# Reading a Mixed Surface: A Nanobody Against a RidA Family Protein

How does a binder grip a surface where greasy patches and charged side chains sit side by side? Too much polarity leaves the greasy parts uncovered, and the wrong charge meets its own kind. That is the problem posed by this site on a RidA family protein from Mycobacteriales, where alanine, leucine, isoleucine and phenylalanine lie among several glutamates and a few arginines. The binder is a nanobody, a single antibody domain that reaches its target mainly through three loops, CDR1 to CDR3.

The structures and outcomes described here are all computed, not measured: they are plausible predictions from a structural model that nobody has verified.

Target sequence: MSDNTIGSPPKPSGPYSPSVRRGNLVFTAGQCGYRADKTLADGFEAQTELALENLRAALAVSDATLADVVTVNVFLTDPGQFEAMNVIYSEFFGDHQPARTTVTVTLRPGVLFEINAQAVLS

Starting nanobody sequence: QVQLVESGGGLVQPGGSLRLSCAASGFTFRGYSMNWYRQVPGQGLEWVTSITGKYYKEYADSVKGRFTVSRDNPKSTVSLQMNSLKPEDTGVYYCMARNLVYPSERHWGQGTQVTVSS

Backbone model:
Amino acid sequence: MSDNTIGSPPKPSGPYSPSVRRGNLVFTAGQCGYRADKTLADGFEAQTELALENLRAALAVSDATLADVVTVNVFLTDPGQFEAMNVIYSEFFGDHQPARTTVTVTLRPGVLFEINAQAVLS
Amino acid sequence: QVQLVESGGGLVQPGGSLRLSCAASGFTFRGYSMNWYRQVPGQGLEWVTSITGKYYKEYADSVKGRFTVSRDNPKSTVSLQMNSLKPEDTGVYYCMARNLVYPSERHWGQGTQVTVSS
């Protein structure tokens, strides 16, 4: 792969922003396991890890960090992946535990995991 | 002070194996993707592989199936297992850390020599 960075979220595929800031509030778009070239990482674990790094990048667009996150929404296509998701999620967030809602939904073809976040800046 | 130190290079026959290691210090290791590049004689600097976290890895086509990258976040190390080595893999292998949020921030190691020769 070329020098295509993981530190920037993939460009939106539609009419929305990676994140939006209003005052000290930050709202991210949903982040999936897409590479910068818009291809999906292979498999649930790689997609989940990449989606979480894309979330970090989307927060950074609005000057927010993971520590600023107060709420996340997690979207899975397979409820049987809940425990595997928790392992990866816990490693990513560490001791920081925002409020979380996890639901099972249909996502775009091939997408196995999606997450958004709401953050409060000090 | 940021420091990346590669080790594990050496002389090996074609078809052999080597395991490279890169020890990192002076930065929050989990905040960086870890990368291997190589300087092949006559060909300039070539990207070999990247690892972002534990699971997301990418490989150059020339090494897929032969090389495996891994990282150990508690030990702040990244490793490159190189199997089925070919003379074309000869070169100086560099470890590079790239900030995941600010990707223009990159830190390079000094390199370790790998020589594949009969």
């Amino acid at each position: 792969m070329s020098d295509n960075t993981i530190g920037s979220p993939p460009k939106p595929s539609g009419p929305y922003s990676p994140s939006v800031r209003r005052g000290n509030l930050v709202f991210t778009a949903g982040q999936c396991g897409y590479r910068a070239d818009k291809t999906l990482a292979d498999g649930f674990e790689a997609q989940t890890e990449l989606a979480l790094e894309n979330l970090r990048a989307a927060l950074a667009v609005s000057d927010a960090t993971l520590a600023d996150v107060v709420t996340v929404n997690v979207f899975l296509t397979d409820p049987g992946q809940f425990e595997a998701m928790n392992v990866i999620y816990s490693e990513f967030f560490g001791d920081h535990q925002p409020a979380r809602t996890t639901v099972t939904v249909t996502l775009r073809p091939g997408v196995l995991f999606e997450i958004n976040a709401q953050a409060v800046l000090s | 002070q940021v420091q990346l130190v590669e080790s594990g290079g050496g002389l090996v026959q074609p078809g052999g194996s080597l395991r490279l290691s890169c020890a990192a210090s002076g930065f929050t290791f989990r905040g960086y993707s870890m990368n291997w590049y190589r300087q092949v004689p006559g060909q300039g600097l070539e990207w070999v592989t990247s690892i972002t976290g534990k699971y997301y890895k990418e490989y150059a086509d020339s090494v897929k199936g032969r090389f495996t990258v891994s990282r150990d976040n508690p030990k702040s190390t990244v490793s490159l297992q190189m199997n089925s080595l070919k003379p074309e893999d000869t070169g100086v292998y560099y470890c590079m850390a790239r900030n995941l949020v600010y990707p223009s921030e990159r830190h390079w190691g000094q390199g370790t020599q790998v020589t594949v020769s009969s």

Residues are numbered sequentially along each chain, not by an antibody numbering scheme. In the starting model, CDR2 lies along the target helix that carries Glu45, Glu49 and Glu53, while CDR3 reaches toward Asp3 and Thr5. Each variant below is compared with the reference, meaning the best design so far.

## 1. Tyrosine 55 to histidine

Problem: Tyr55 sits in the binder's CDR2. Can a smaller, more polar ring do the work of tyrosine here?

Solution: The mutation is predicted to leave binding about the same, so the starting design remains the reference. Tyr55 lies against the target's Glu45, Glu49 and Ile88, and its backbone hydrogen-bonds to Glu49. His55 keeps both glutamate contacts and the backbone bond, adds a side-chain hydrogen bond to Glu49 and touches Ala46, but loses Ile88. The likely reading is an even trade of greasy contact for polar contact.

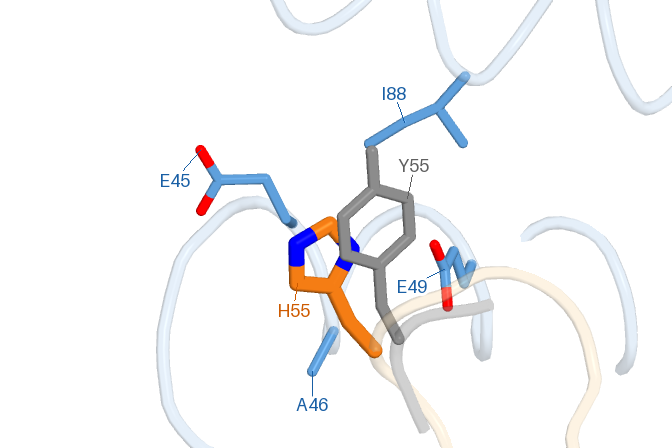
Tyrosine 55 (gray) to histidine (orange), with the target's Glu45, Ala46, Glu49 and Ile88 in blue. These views use one predicted model apiece and draw its polar contacts as dashes; the text goes by what most predictions agree on, which may be fewer bonds.

## 2. Leucine 100 to phenylalanine

Problem: Leu100 is in the binder's CDR3. Both residues are hydrophobic, so does it matter whether the side chain is branched or a flat ring?

Solution: This variant is predicted to bind much better, and it becomes the new reference. Leu100 only grazes the target's Ile6, Gly7, Ser8 and Glu53. Phe100 settles against Glu91 and Phe92 instead. Nearby, the binder's Thr52 gains contact with Glu49, and its Glu58 with Ile6. The gain probably comes from the larger aromatic side chain finding a firm partner in Phe92.

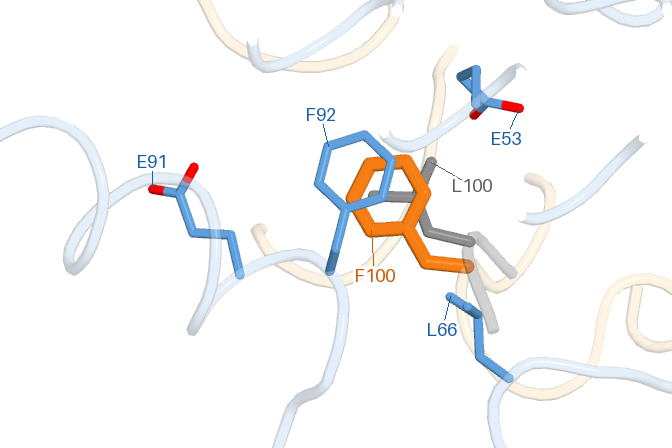
Leucine 100 to phenylalanine, with the old binder laid onto the new pose and the target's Glu53, Leu66, Glu91 and Phe92 shown.

## 3. Arginine 30 to valine, with tyrosine 56 to phenylalanine

Problem: Arg30 is in the binder's CDR1 and Tyr56 in CDR2. What happens when one position gives up a charge and the other a hydroxyl group?

Solution: Together the mutations are expected to neither help nor hurt, and the reference stays. Arg30 only brushes the target's Glu91, while Val30 rests against it. Phe56 keeps Tyr56's contacts with Ala41, Ala46 and Leu50 and its backbone bond to Glu49, exchanging Ile6 for Arg35. The ring survives, which may be why losing the hydroxyl costs so little.

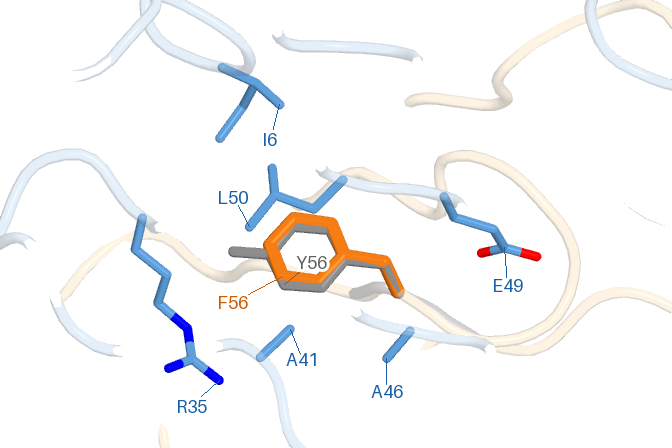
Tyrosine 56 to phenylalanine, beside the target's Ile6, Arg35, Ala41, Ala46, Glu49 and Leu50.

## 4. Tyrosine 55 to asparagine, with glutamate 58 to methionine

Problem: Both positions are in the binder's CDR2. Can a short polar side chain replace the ring at 55 while a greasy one replaces the charge at 58?

Solution: The pair is predicted to destabilize the complex strongly, so neither mutation is kept. In the reference, Tyr55 contacts the target's Glu45, Ala46, Glu49 and Ile88, and Glu58 touches Ile6. The model finds no reliable placement for Asn55 or Met58. Asparagine has no ring with which to cover that surface, but the two mutations came together and the blame cannot be divided.

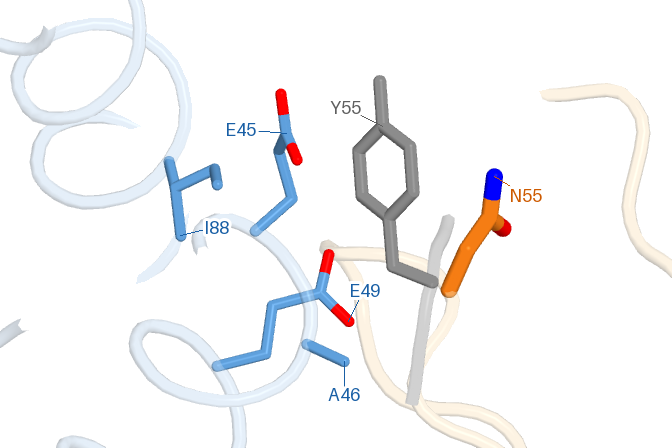
Tyrosine 55 to asparagine, with the variant laid onto the earlier design's pose and the target's Glu45, Ala46, Glu49 and Ile88 shown.

## 5. Tyrosine 56 to isoleucine

Problem: If position 56 in the binder's CDR2 faces greasy residues, will any greasy side chain do?

Solution: Isoleucine is predicted to bind worse, and Tyr56 stays. Ile56 still meets the target's Ala46 and Leu50, and the backbone bond to Glu49 holds, but contact with Ile6 and Ala41 is gone. Elsewhere, the binder's Tyr55 loses Ile88 and its Pro103 loses Arg56. Isoleucine is smaller than tyrosine and has no ring, so it probably covers less of this patch.

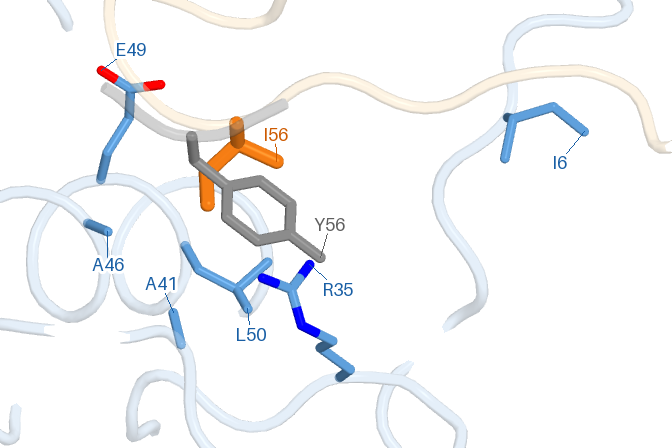
Tyrosine 56 to isoleucine, beside the target's Ile6, Arg35, Ala41, Ala46, Glu49 and Leu50.

## 6. Lysine 54 to arginine, with proline 103 to arginine

Problem: Lys54 is in the binder's CDR2 and Pro103 in CDR3. Does a surface with so many glutamates reward more arginine?

Solution: The double variant is expected to hurt binding badly, and the reference is unchanged. Arg54 keeps the backbone bond to the target's Glu49 and even gains a salt bridge with Glu91. Arg103, however, holds no lasting contact, whereas Pro103 rests on Arg56 and Thr65. The lost proline contacts may outweigh the new salt bridge, though the mutations were not tested apart.

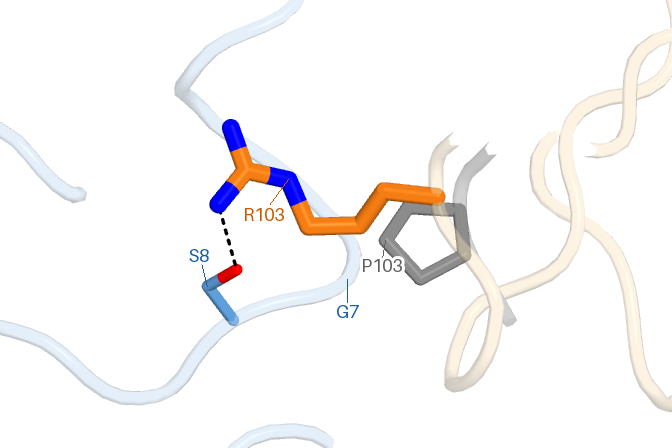
Proline 103 to arginine, with the old binder laid onto the new pose and the target's Gly7 and Ser8 shown.

## 7. Lysine 54 to serine

Problem: Lys54 in the binder's CDR2 holds the target through its backbone. Is its long charged side chain then dispensable?

Solution: In this reference, the mutation is predicted to destabilize the complex greatly, so lysine stays. The whole pose shifts. Ser54 touches the target's Glu49 but no longer makes the backbone bond to it, and the binder's Gly53 loses its own. Thr52 gives up Glu49 and Phe92, while Arg30 forms new salt bridges with Glu45 and Glu49. The contacts record the rearrangement but do not show why so small a change sets it off.

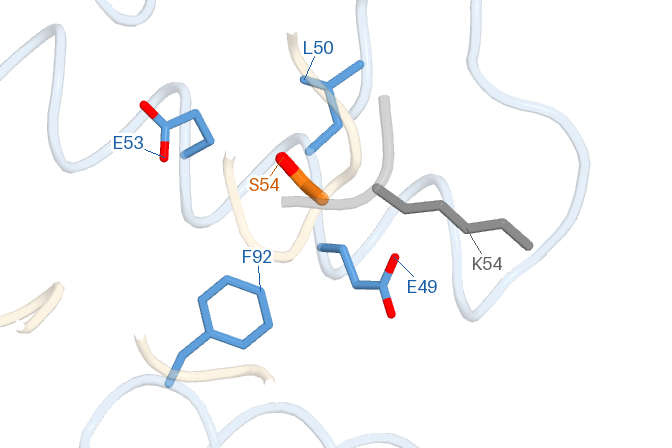
Lysine 54 to serine, with the old binder laid onto the new pose and the target's Glu49, Leu50, Glu53 and Phe92 shown.

## 8. Arginine 30 to histidine

Problem: Arg30 sits in the binder's CDR1, near an acidic residue of the target. Does it matter which side chain stands there?

Solution: The histidine variant is predicted to bind about equally well, and the reference holds. Arg30 only skims the target's Glu91. His30 rests against it, and the binder's Trp47 picks up Thr5. A position that contributes little to begin with probably has little to lose or gain.

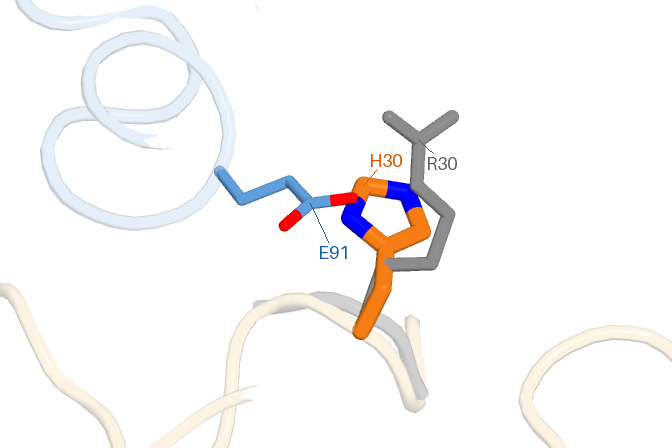
Arginine 30 to histidine, beside the target's Glu91.

## 9. Phenylalanine 100 to isoleucine

Problem: At position 100 in the binder's CDR3, is it the ring that counts, or simply a bulky greasy side chain?

Solution: Isoleucine is predicted to bind far worse, so Phe100 remains. In the reference, Phe100 lies against the target's Glu91 and Phe92. For Ile100 the model offers no trustworthy placement, so there are no new contacts to compare. Since leucine also does poorly here, the ring itself appears to matter.

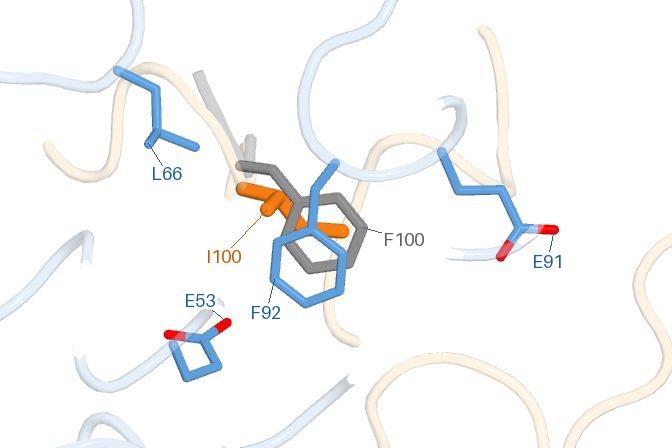
Phenylalanine 100 to isoleucine, with the variant laid onto the earlier design's pose and the target's Glu53, Leu66, Glu91 and Phe92 shown.

## 10. Threonine 52 to leucine, with serine 104 to threonine

Problem: Thr52 is in the binder's CDR2 and Ser104 in CDR3. What follows when the first turns greasier and the second gains a methyl group?

Solution: The pair is predicted to stabilize the complex, and both mutations carry forward into a new reference. Thr52 touches the target's Glu49, Glu53 and Phe92. Leu52 keeps the two glutamates and trades Phe92 for Ile6 and Leu50. Position 104 has no lasting target contact before or after. Leucine's greasy contacts are the likelier source of the gain, but this variant alone cannot prove it.

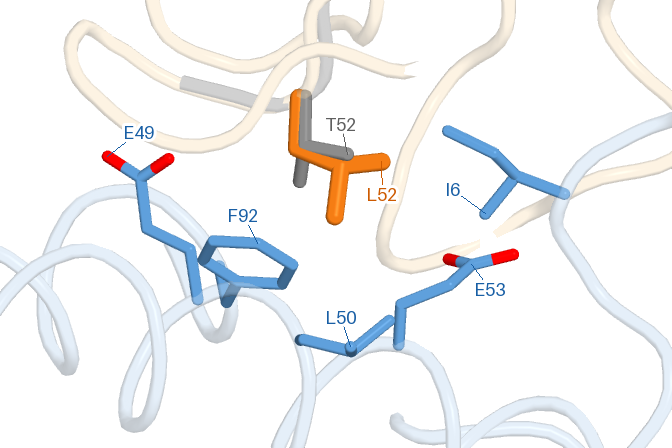
Threonine 52 to leucine, beside the target's Ile6, Glu49, Leu50, Glu53 and Phe92.

## 11. Glycine 53 to glutamate

Problem: Gly53, in the binder's CDR2, has no side chain. Is there room for one that carries a negative charge?

Solution: The glutamate variant is expected to hurt, and glycine stays. Gly53 gives a backbone hydrogen bond to the target's Glu49, and that bond disappears. Glu53 of the binder instead lies against Glu91, close to Glu49 as well, and the binder's Phe100 loses its contact with Glu91. Repulsion between negative charges is the probable cause.

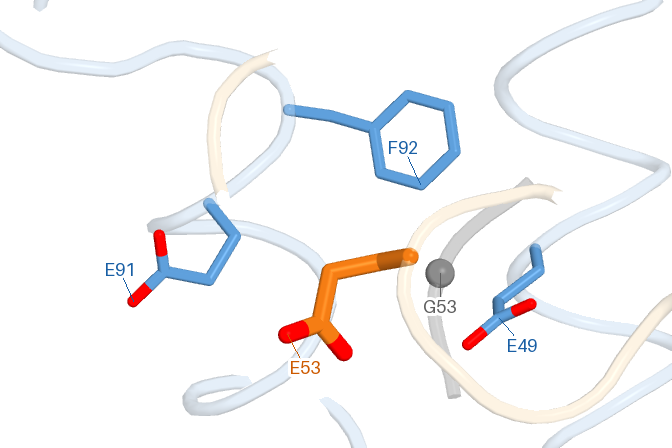
Glycine 53 to glutamate, beside the target's Glu49, Glu91 and Phe92.

## 12. Leucine 52 to lysine, with valine 101 to methionine

Problem: Leu52 is in the binder's CDR2 and Val101 in CDR3. Could a positive charge at 52 exploit the nearby glutamates while a longer greasy chain serves at 101?

Solution: The two mutations are predicted to bind much worse together, and neither is adopted. The reference has Leu52 against the target's Ile6, Glu49, Leu50 and Glu53, and Val101 against Ala67 and Phe93. Neither Lys52 nor Met101 receives a dependable placement. A charged chain may suit Ile6 and Leu50 poorly, but the share of each mutation is unknown.

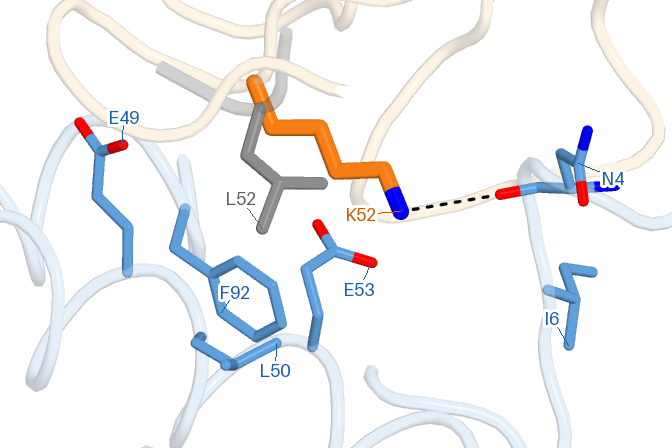
Leucine 52 to lysine, beside the target's Asn4, Ile6, Glu49, Leu50, Glu53 and Phe92.

## 13. Tyrosine 56 to asparagine

Problem: Tyr56, in the binder's CDR2, is both greasy and polar. Can a side chain that keeps only the polar part suffice?

Solution: Asparagine is predicted to destabilize the complex severely, so the reference stands. Tyr56 covers the target's Ile6, Arg35, Ala41, Ala46 and Leu50, with a side-chain hydrogen bond to Arg35 and a backbone one to Glu49. Asn56 merely grazes Leu50 and Glu53. It is probably too small and too polar to cover the greasy patch.

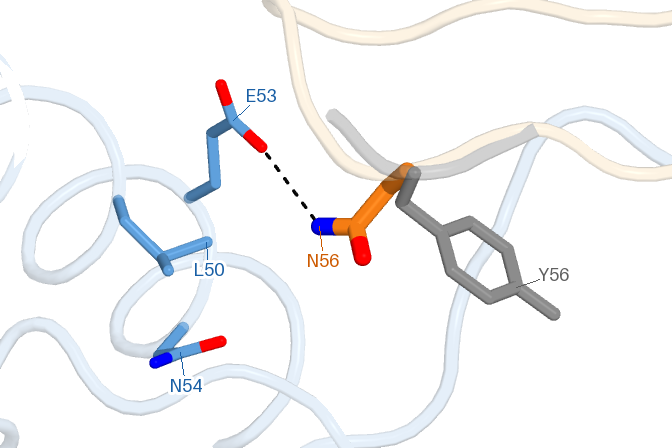
Tyrosine 56 to asparagine, with the old binder laid onto the new pose and the target's Leu50, Glu53 and Asn54 shown.

## 14. Lysine 54 to serine, in the current reference

Problem: The mutation from variant 7 returns, now with Leu52 and Thr104 in the binder. Does the new background change the answer?

Solution: This time the mutation is predicted to make little difference, and the reference keeps its lysine. Both Lys54 and Ser54 make the backbone hydrogen bond to the target's Glu49. Keeping that bond may be what spares this variant, while the lysine side chain shows no target contact of its own.

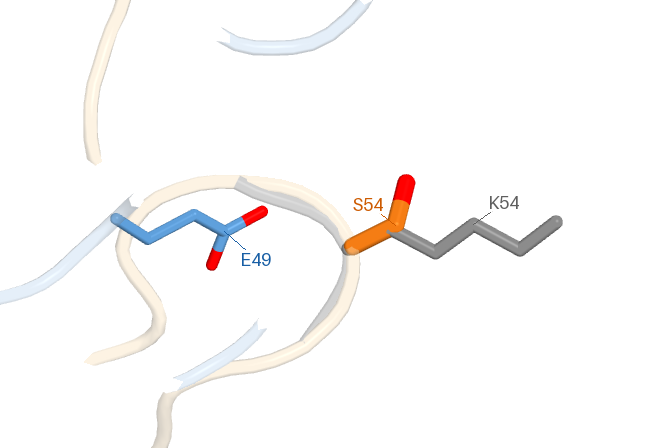
Lysine 54 to serine, beside the target's Glu49.

## 15. Glycine 53 to proline, with tyrosine 56 to arginine

Problem: Both positions lie in the binder's CDR2. Can the loop take a rigid residue at 53 and a long positive one at 56?

Solution: The pair is expected to hurt binding severely, and both are dropped. The reference depends on Gly53's backbone bond to the target's Glu49 and on Tyr56's broad contacts, including Arg35. Neither replacement is placed reliably. Arginine at 56 would bring a positive charge toward Arg35, a plausible handicap, but the two effects cannot be separated.

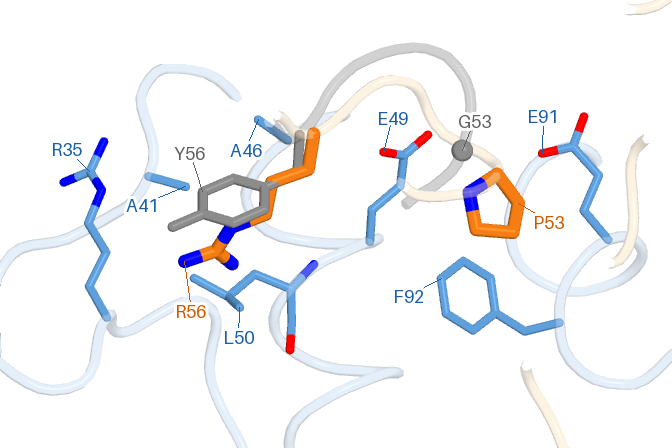
Tyrosine 56 to arginine and glycine 53 to proline, with the variant laid onto the earlier design's pose and the target's Arg35, Ala41, Ala46, Glu49, Leu50, Glu91 and Phe92 shown.

## 16. Tyrosine 56 to glutamate, with valine 101 to tyrosine

Problem: If arginine is a poor match for the target's Arg35, would the opposite charge at position 56 in CDR2 fare better, alongside a larger ring at 101 in CDR3?

Solution: The double variant is predicted to bind far worse, and the reference is retained. Glu56 does form a salt bridge with the target's Arg35 and keeps Ile6 and the backbone bond to Glu49, but it loses Ala41, Ala46 and Leu50. Tyr101 only skims Ala57, where Val101 had Ala67 and Phe93. The pose shifts too. One salt bridge apparently does not repay the lost greasy contact, whichever mutation is more to blame.

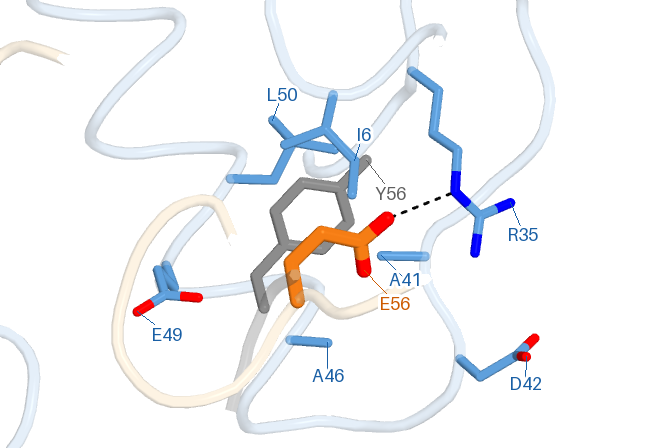
Tyrosine 56 to glutamate, beside the target's Ile6, Arg35, Ala41, Asp42, Ala46, Glu49 and Leu50.

## 17. Leucine 52 to asparagine

Problem: Leu52 sits in the binder's CDR2. With nothing else altered, how does a polar side chain of similar size fare there?

Solution: Asparagine is predicted to destabilize the complex strongly, and Leu52 stays. Asn52 keeps only the target's Ile6, losing Glu49, Leu50 and Glu53. The pose shifts, Gly53's backbone bond to Glu49 breaks, and the binder's Arg98 turns to Asp3. A polar side chain is probably a poor partner for the greasy residues here.

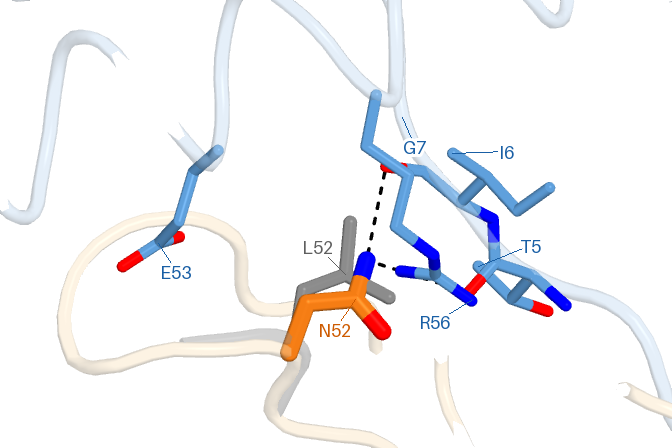
Leucine 52 to asparagine, with the old binder laid onto the new pose and the target's Thr5, Ile6, Gly7, Glu53 and Arg56 shown.

## The best design

The best design is the reference from variant 10. It differs from the start by threonine 52 to leucine, leucine 100 to phenylalanine and serine 104 to threonine, and is predicted to bind much better than the starting nanobody.

Final nanobody sequence: QVQLVESGGGLVQPGGSLRLSCAASGFTFRGYSMNWYRQVPGQGLEWVTSILGKYYKEYADSVKGRFTVSRDNPKSTVSLQMNSLKPEDTGVYYCMARNFVYPTERHWGQGTQVTVSS

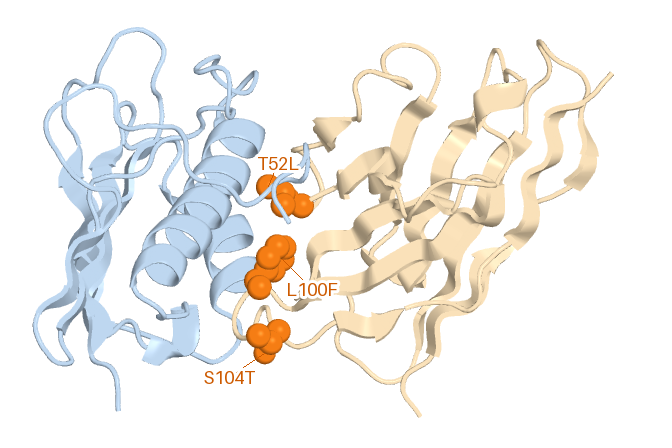
The whole final complex, with the target in pale blue, the binder in pale orange and the side chains that differ from the start as orange spheres.

## What this target wants from a binder

The predictions favor an aromatic side chain at binder position 100, against the target's Glu91 and Phe92: phenylalanine far outranks both leucine and isoleucine. Position 56 also calls for a ring. Tyrosine covers the patch formed by Ile6, Ala41, Ala46 and Leu50, and phenylalanine seems to serve as well, though it was tried only with a second mutation. Isoleucine is weaker there and asparagine much weaker, while arginine and glutamate fail in company with other mutations.

At position 52, the predictions favor leucine, near Ile6 and Leu50. Asparagine alone is costly, and lysine fails alongside another mutation. Position 55 accepts tyrosine or histidine, while asparagine is doubtful. Glycine suits position 53, where its backbone meets Glu49; an added negative charge hurts, and proline remains unresolved.

Position 54 works mainly through its backbone, and its tolerance of serine depends on the rest of the binder. Position 30 is forgiving. Valine 101 and proline 103 make useful-looking contacts, but their replacements were never tested alone, so the predictions favor leaving them in place. Above all, avoid giving up greasy coverage for a single charge pair, and avoid bringing negative charge up to the target's glutamates.